Substitutions in a minibinder against an Actinomycetes carrier domain-containing protein

The target was a carrier domain-containing protein from Actinomycetes.

Target sequence: MDRTIHAQVLDIVREALRLDDFDPAWDFFDLGADSLTVVRIVELVRDRCGADVWITDAFDAPDVDAFAELAATRGPAADGNSAPAPVDAP

Starting binder sequence: KKRELEELLEVIEEILKAIARWIRRLEADDAEAFLPILRRIYRKAKEEAEKEKDEEIRRIYTYFIAFIFEVFWMIRRELKRERKKKKR

In silico complex, binder last:
Amino acid sequence: MDRTIHAQVLDIVREALRLDDFDPAWDFFDLGADSLTVVRIVELVRDRCGADVWITDAFDAPDVDAFAELAATRGPAADGNSAPAPVDAP
Amino acid sequence: KKRELEELLEVIEEILKAIARWIRRLEADDAEAFLPILRRIYRKAKEEAEKEKDEEIRRIYTYFIAFIFEVFWMIRRELKRERKKKKR
């Protein structure tokens, strides 16, 4: 019953792809996404979840679950509000 | 703004439709040969976007990267379609 960023991301994906249900172990390609829909998903994740993710995070993810997990680590909720810059991160 | 973004997305979609028609006419081996080239372009675009400090320019990179990946995905879909077509 935990409304985490991970769960919010899965809801965004389901809504954006117009799915009743889906297996998060599938990647965006297997779910039938096109790349512009993935752009929209990333923008919604940034706007609604505050997660510091980029389009490449979605494309590089092996599946939707991995993308949602990454977003959870880059959101404001658990550890910190600001992620470091990507150039030389930590 | 959002209106400018929607206009850009519409142009990208039209270009992708034209590319999809072109990909359908390619032989499977030729189409497959583009995949590593597209991956190289993607990696370069990602590197350049990571160096860019201007948020609006990085947003432009987002759409360029999405364009490259959609062409990549179109080729993968067409290759699967070609294999089904040979069953006929």

All structures and binding effects described here were computed rather than measured, and they may be mistaken.

The first mutant, R77->W in binder helix 3, was computed to be neutral. Arginine had rested against target F29, and tryptophan did the same without finding another partner for its large ring. The starting design remained the current lead.

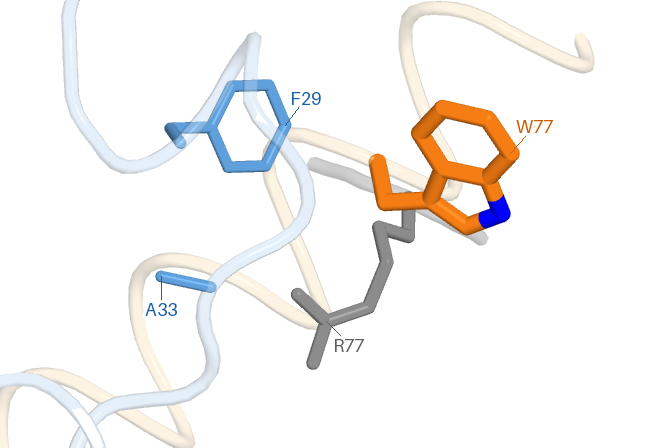
R77->W near target F29 and A33, with the old side chain in gray, the new one in orange and target residues in blue. Only one of the repeated predictions is pictured each time, with dashes for its possible hydrogen bonds; the description keeps to bonds found in a majority of the models.

Combining L5->R in helix 1 with R58->W and A66->K in helix 3 was computed to be strongly unfavorable. Binder L5 had made no lasting target contact, R58 had touched target W54, and the A66 backbone had hydrogen-bonded to target S35. The mutant could not be placed reliably on the target. A long, charged lysine may not have fitted in alanine's space, although its effect was not isolated.

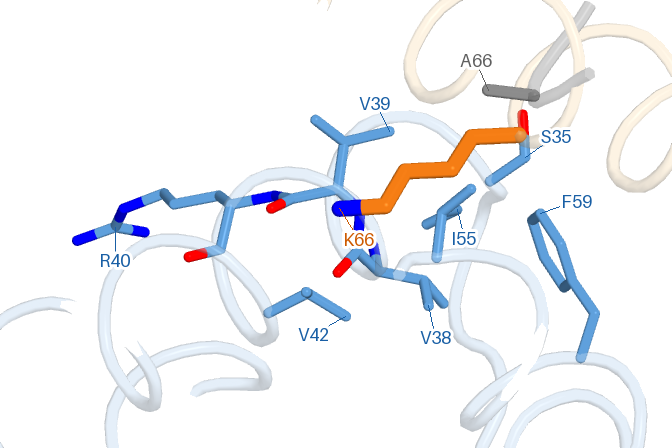
A66->K laid onto the earlier design's pose, with target S35, V38, V39, R40, V42, I55 and F59.

I12->Y in helix 1, together with E50->Q in helix 2, was computed to be favorable, and this mutant became the current lead. Unlike isoleucine, the new tyrosine reached target L36, which binder Y63 now touched as well. Position 50 had no persistent target contact before or after. Better cover for the hydrophobic leucine was a plausible cause, but either substitution could have contributed.

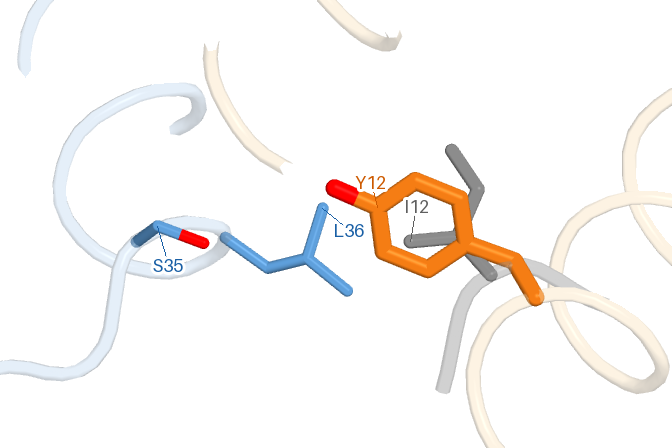
I12->Y with target S35 and L36.

The pair A49->W in helix 2 and R58->M in helix 3 was computed to be unfavorable. The new tryptophan kept alanine's contact with target W54 and added target T56, while methionine lay against W54, which arginine had only grazed. However, binder Y61 and I65 lost their packing with that ring, and binder T62 lost its hydrogen bond to it. The new contacts seemed to displace more useful ones.

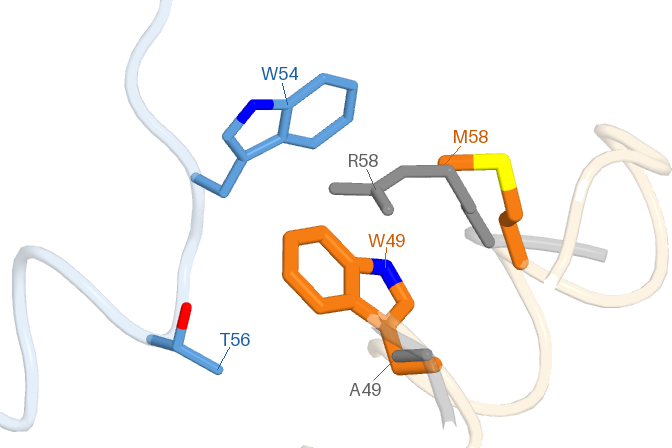
A49->W and R58->M with target W54 and T56.

F69->I in helix 3 was computed to be favorable and was carried forward. Phenylalanine had contacted target F59, and isoleucine kept that partner while also meeting target S35. The smaller, branched side chain may have fitted more closely between the two while remaining hydrophobic.

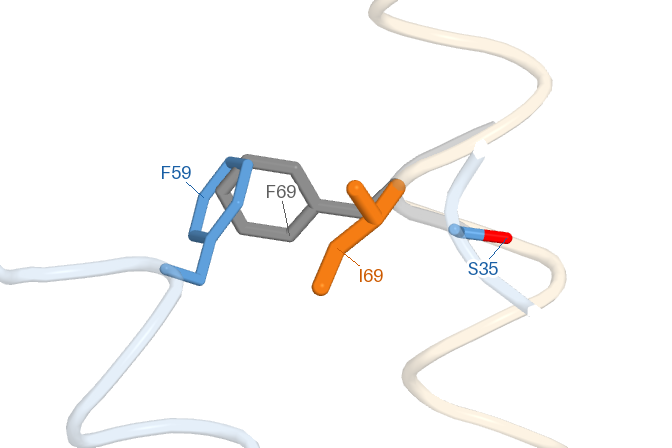
F69->I with target S35 and F59.

An unfavorable effect was computed for A66->S with E70->K, both in helix 3. Position 66 kept its backbone hydrogen bond to target S35. Binder E70 had lain against target D34 and hydrogen-bonded to both the backbone and side chain of S35, whereas lysine merely brushed that serine. Binder Y12 and Y63 also lost target L36, and binder Y42 lost target F59. The inability of lysine's charged amine to accept hydrogen bonds offered a likely explanation, though the serine substitution may have contributed.

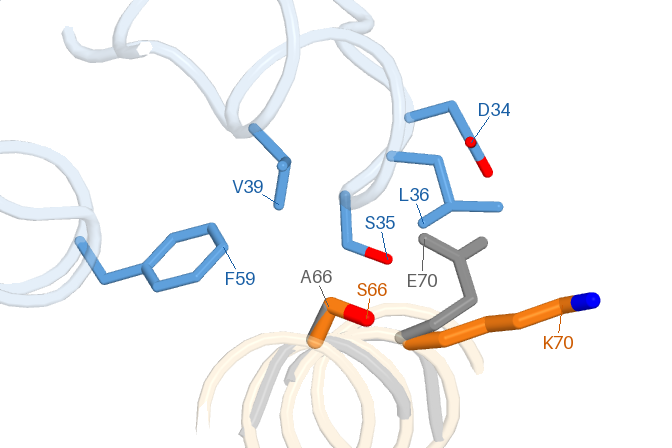
A66->S and E70->K with target D34, S35, L36, V39 and F59.

On its own, W73->V in helix 3 was computed to be unfavorable. Tryptophan had spanned target F28, F29, A33, D34, V38 and F59, of which valine reached only F29. Binder R76, R77 and K80 also stopped packing against F29, although binder I69 now touched it and R77 hydrogen-bonded to its backbone. Valine was apparently too small to cover this largely hydrophobic patch.

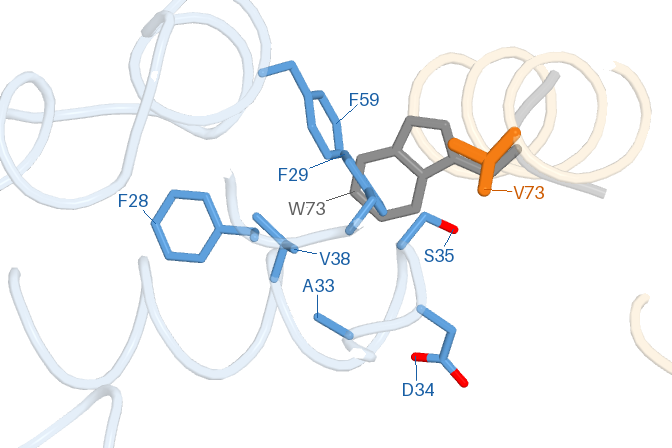
W73->V with target F28, F29, A33, D34, S35, V38 and F59.

The helix 3 mutant carrying I65->K and E70->Q was computed to be highly unfavorable. In the current lead, I65 sat against target W54 and T56, and E70 engaged target D34 and S35. No dependable model of the new complex emerged. Burying a lysine charge in place of isoleucine could have been costly, but this mutant alone did not separate the two substitutions.

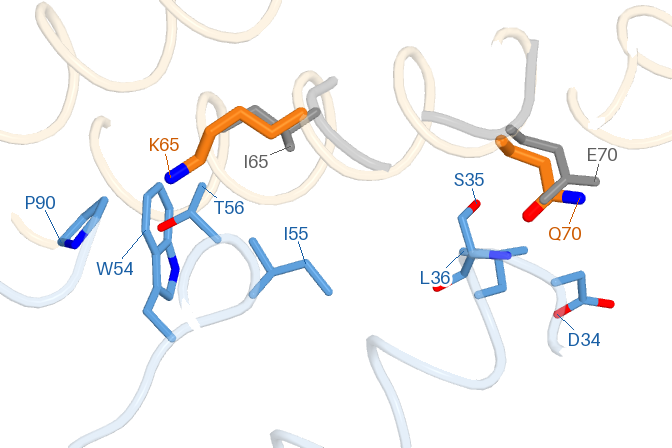
I65->K and E70->Q laid onto the earlier design's pose, with target D34, S35, L36, W54, I55 and T56.

E13->A in helix 1 was computed to be unfavorable. Glutamate had only skimmed target L36, and alanine had no regular partner. Elsewhere, binder Y12 lost target L36 and binder E70 lost target D34, suggesting that this peripheral glutamate helped to position other interface residues.

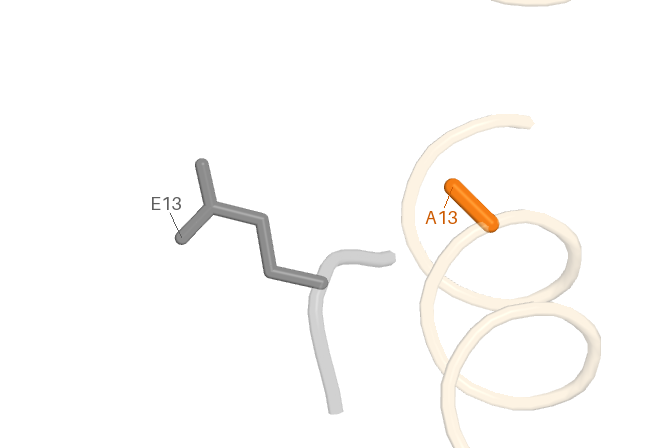
E13->A, with the old binder laid onto the new pose and no target residue near enough to be drawn.

A large unfavorable effect was computed for I69->V, E70->R and W73->F together. The original helix 3 residues had bonded to target S35 and covered the patch around target F29, V38 and F59. The mutant's position on the target was uncertain, so its contacts could not be read. Shrinking two hydrophobic side chains while reversing a neighboring charge may have disturbed packing and hydrogen bonding at once.

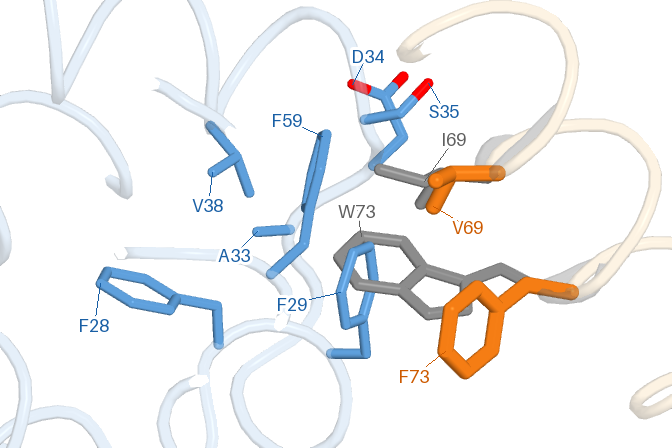
W73->F and I69->V with target F28, F29, A33, D34, S35, V38 and F59.

K46->Y in helix 2 plus W73->I in helix 3 was computed to be strongly unfavorable. Binder K46 had touched target T56 and formed a salt bridge with target D60; tyrosine kept T56 and added target W54 but lost the bridge. Of tryptophan's broad patch, isoleucine retained only target F29 and F59. The binder shifted, bringing its I69 onto target I55 and its F72 onto F59, while its T62, E70 and R76 parted from target I55, D34 and F29, respectively. Either substitution could have driven the change.

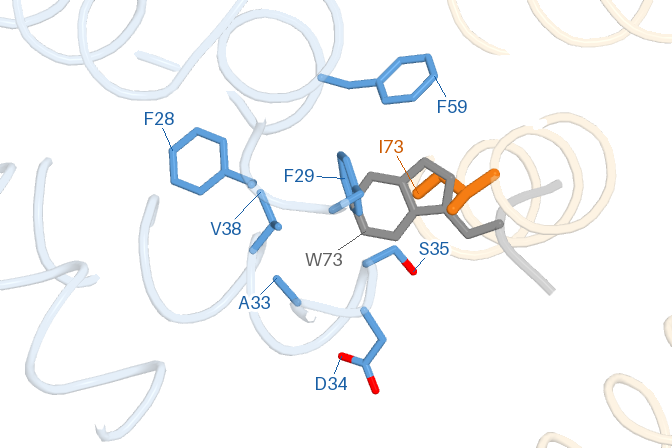
W73->I with target F28, F29, A33, D34, S35, V38 and F59.

Pairing E70->D with R76->L in helix 3 was computed to be unfavorable. Aspartate preserved the hydrogen bonds to target S35 but no longer touched target D34. Leucine met target F29 as arginine had, and binder R77 gained a hydrogen bond to the backbone of target A33. With so much retained, the contacts did not clearly explain the result.

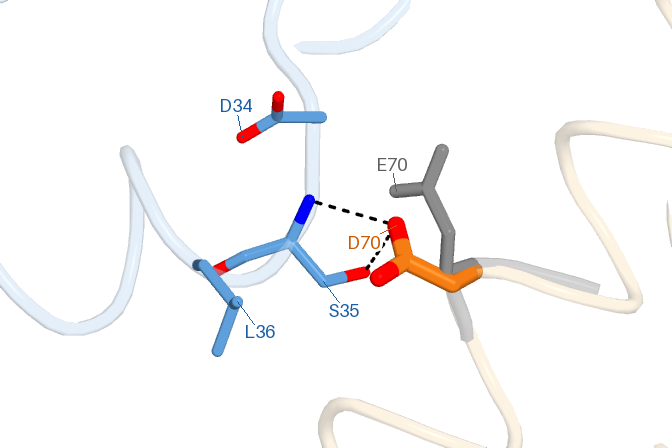
E70->D with target D34, S35 and L36.

For Y42->N in helix 2 with R77->H in helix 3, the computed effect was highly unfavorable. Tyrosine had stretched across target T56, F59 and D60 and hydrogen-bonded to D60, whereas asparagine scarcely reached T56. Histidine kept arginine's contact with target F29. Binder I65 gained target I55, but binder Y12 and E70 lost target L36 and D34, respectively. Reduced packing by the short, polar asparagine seemed the likelier cause, although it was not tested alone.

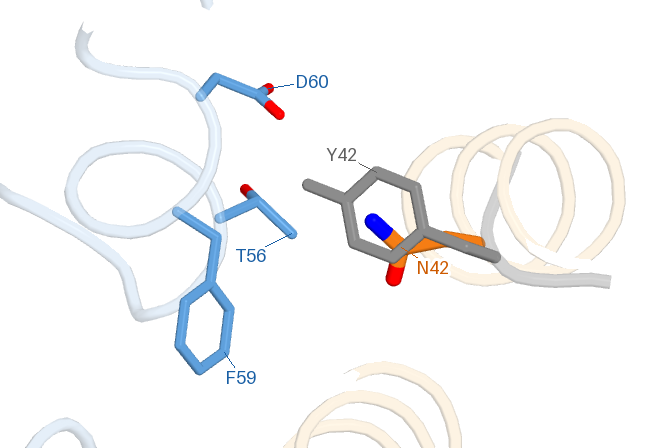
Y42->N with target T56, F59 and D60.

The single substitution Y42->I was computed to make little difference and was not kept. Isoleucine touched only target F59, and target D60 lost both its hydrogen bond from tyrosine and its salt bridge with binder K46. Meanwhile, binder R39, Y63 and I65 gained contacts with target F59, V39 and I55, respectively. Nonpolar packing may thus have compensated for the missing polar bonds.

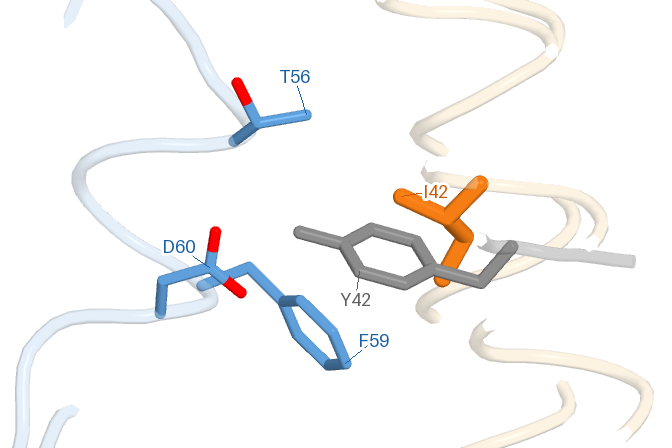
Y42->I with target T56, F59 and D60.

Tested alone, K46->Y was computed to be strongly unfavorable. Tyrosine again lay against target W54 and T56 and gave up the salt bridge to target D60, which binder R39 and R43 took over. Binder I65 gained target I55, while binder T62 lost it and binder Y12 lost target L36. Because the Y42->I mutant had tolerated losing the same bridge, poor accommodation of the bulky ring probably contributed.

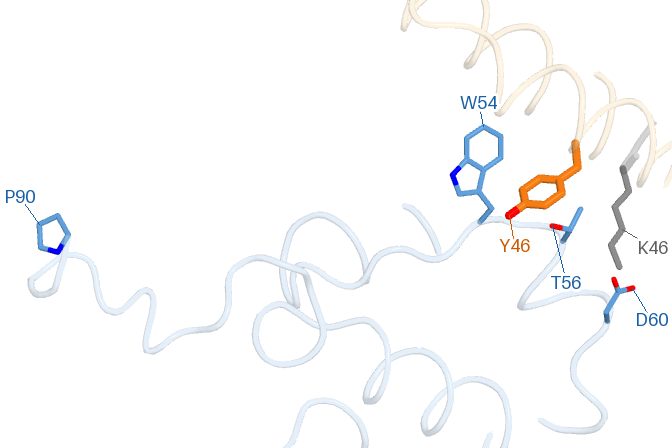
K46->Y with target W54, T56, D60 and P90.

The mutant with L5->R, A49->G and R58->K, in helices 1, 2 and 3, was computed to be favorable and became the current lead. Position 5 still had no lasting target contact. Glycine touched target W54 more lightly than alanine had, while lysine settled against the ring that arginine had only grazed, and binder Q50 joined it. Smaller side chains may have let this tryptophan seat better, but no substitution could be credited individually.

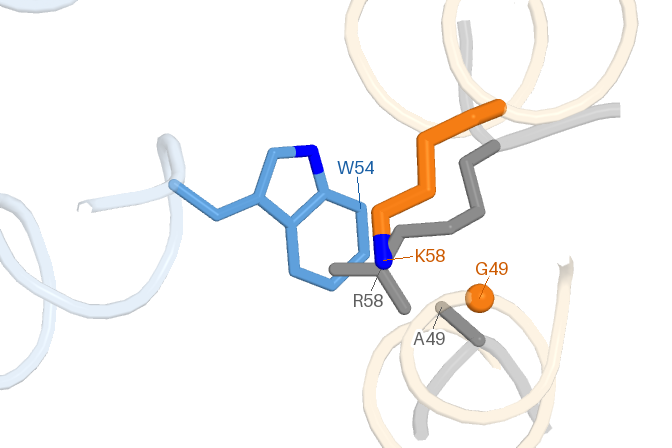
R58->K and A49->G with target W54.

E70->Q with R76->K in helix 3 was computed to be roughly neutral and was not adopted. Glutamine kept glutamate's contact with target D34 and its hydrogen bonds to target S35, and lysine replaced arginine against target F29. Binder R77 gained a hydrogen bond to the F29 backbone, while binder I69 lost S35. Position 70 therefore appeared to need a hydrogen-bond acceptor more than a negative charge, which pointed to I65->K as the main liability in the earlier mutant containing E70->Q.

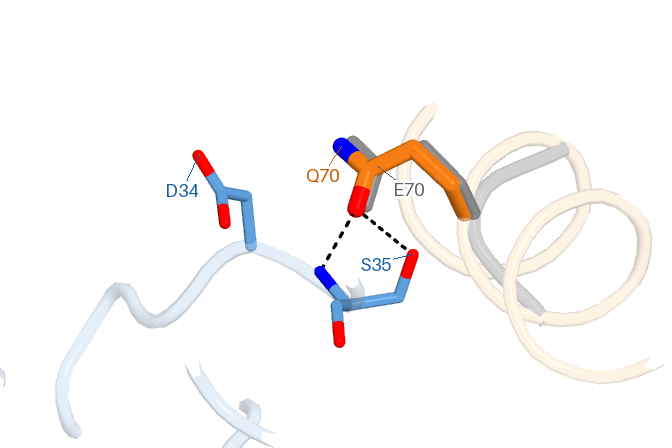
E70->Q with target D34 and S35.

The best design overall carried L5->R, I12->Y, A49->G, E50->Q, R58->K and F69->I. It was computed to be far more favorable than the starting binder, and its interface was predicted with confidence.

Final binder sequence: KKREREELLEVYEEILKAIARWIRRLEADDAEAFLPILRRIYRKAKEEGQKEKDEEIKRIYTYFIAFIIEVFWMIRRELKRERKKKKR

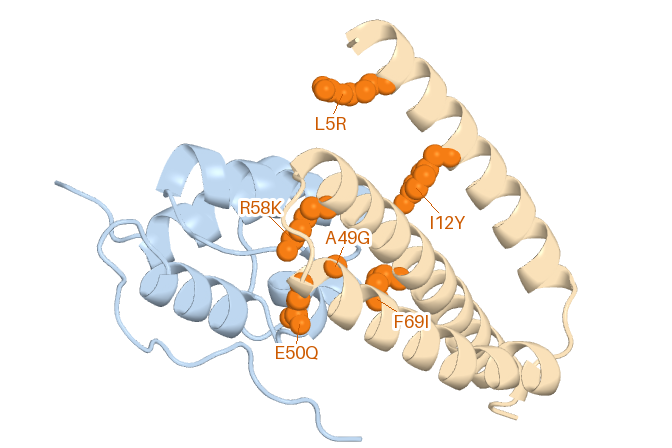
The whole final complex, with the target in pale blue, the binder in pale orange and side chains that differ from the start as orange spheres.

Taken together, the predictions favored a binder whose helix 3 carried most of the interface. They preferred tryptophan at 73 over the target patch around F29, V38 and F59, isoleucine rather than phenylalanine at 69, and a long hydrogen-bond acceptor, glutamate or glutamine, at 70 facing target S35. Less directly, they supported a hydrophobic residue at 65 and a small one at 66. On helix 2 they favored lysine over tyrosine at 46, near target D60, and a side chain at 42 able to reach target F59, either tyrosine or isoleucine. At the edges they favored keeping binder E13 and, as parts of combined substitutions, binder Y12 against target L36 and binder G49, Q50 and K58 around target W54. The predictions argued against shrinking position 73 and, on evidence from combined substitutions only, against positive charge at 65, 66 or 70, a short polar residue at 42, and added bulk beside target W54.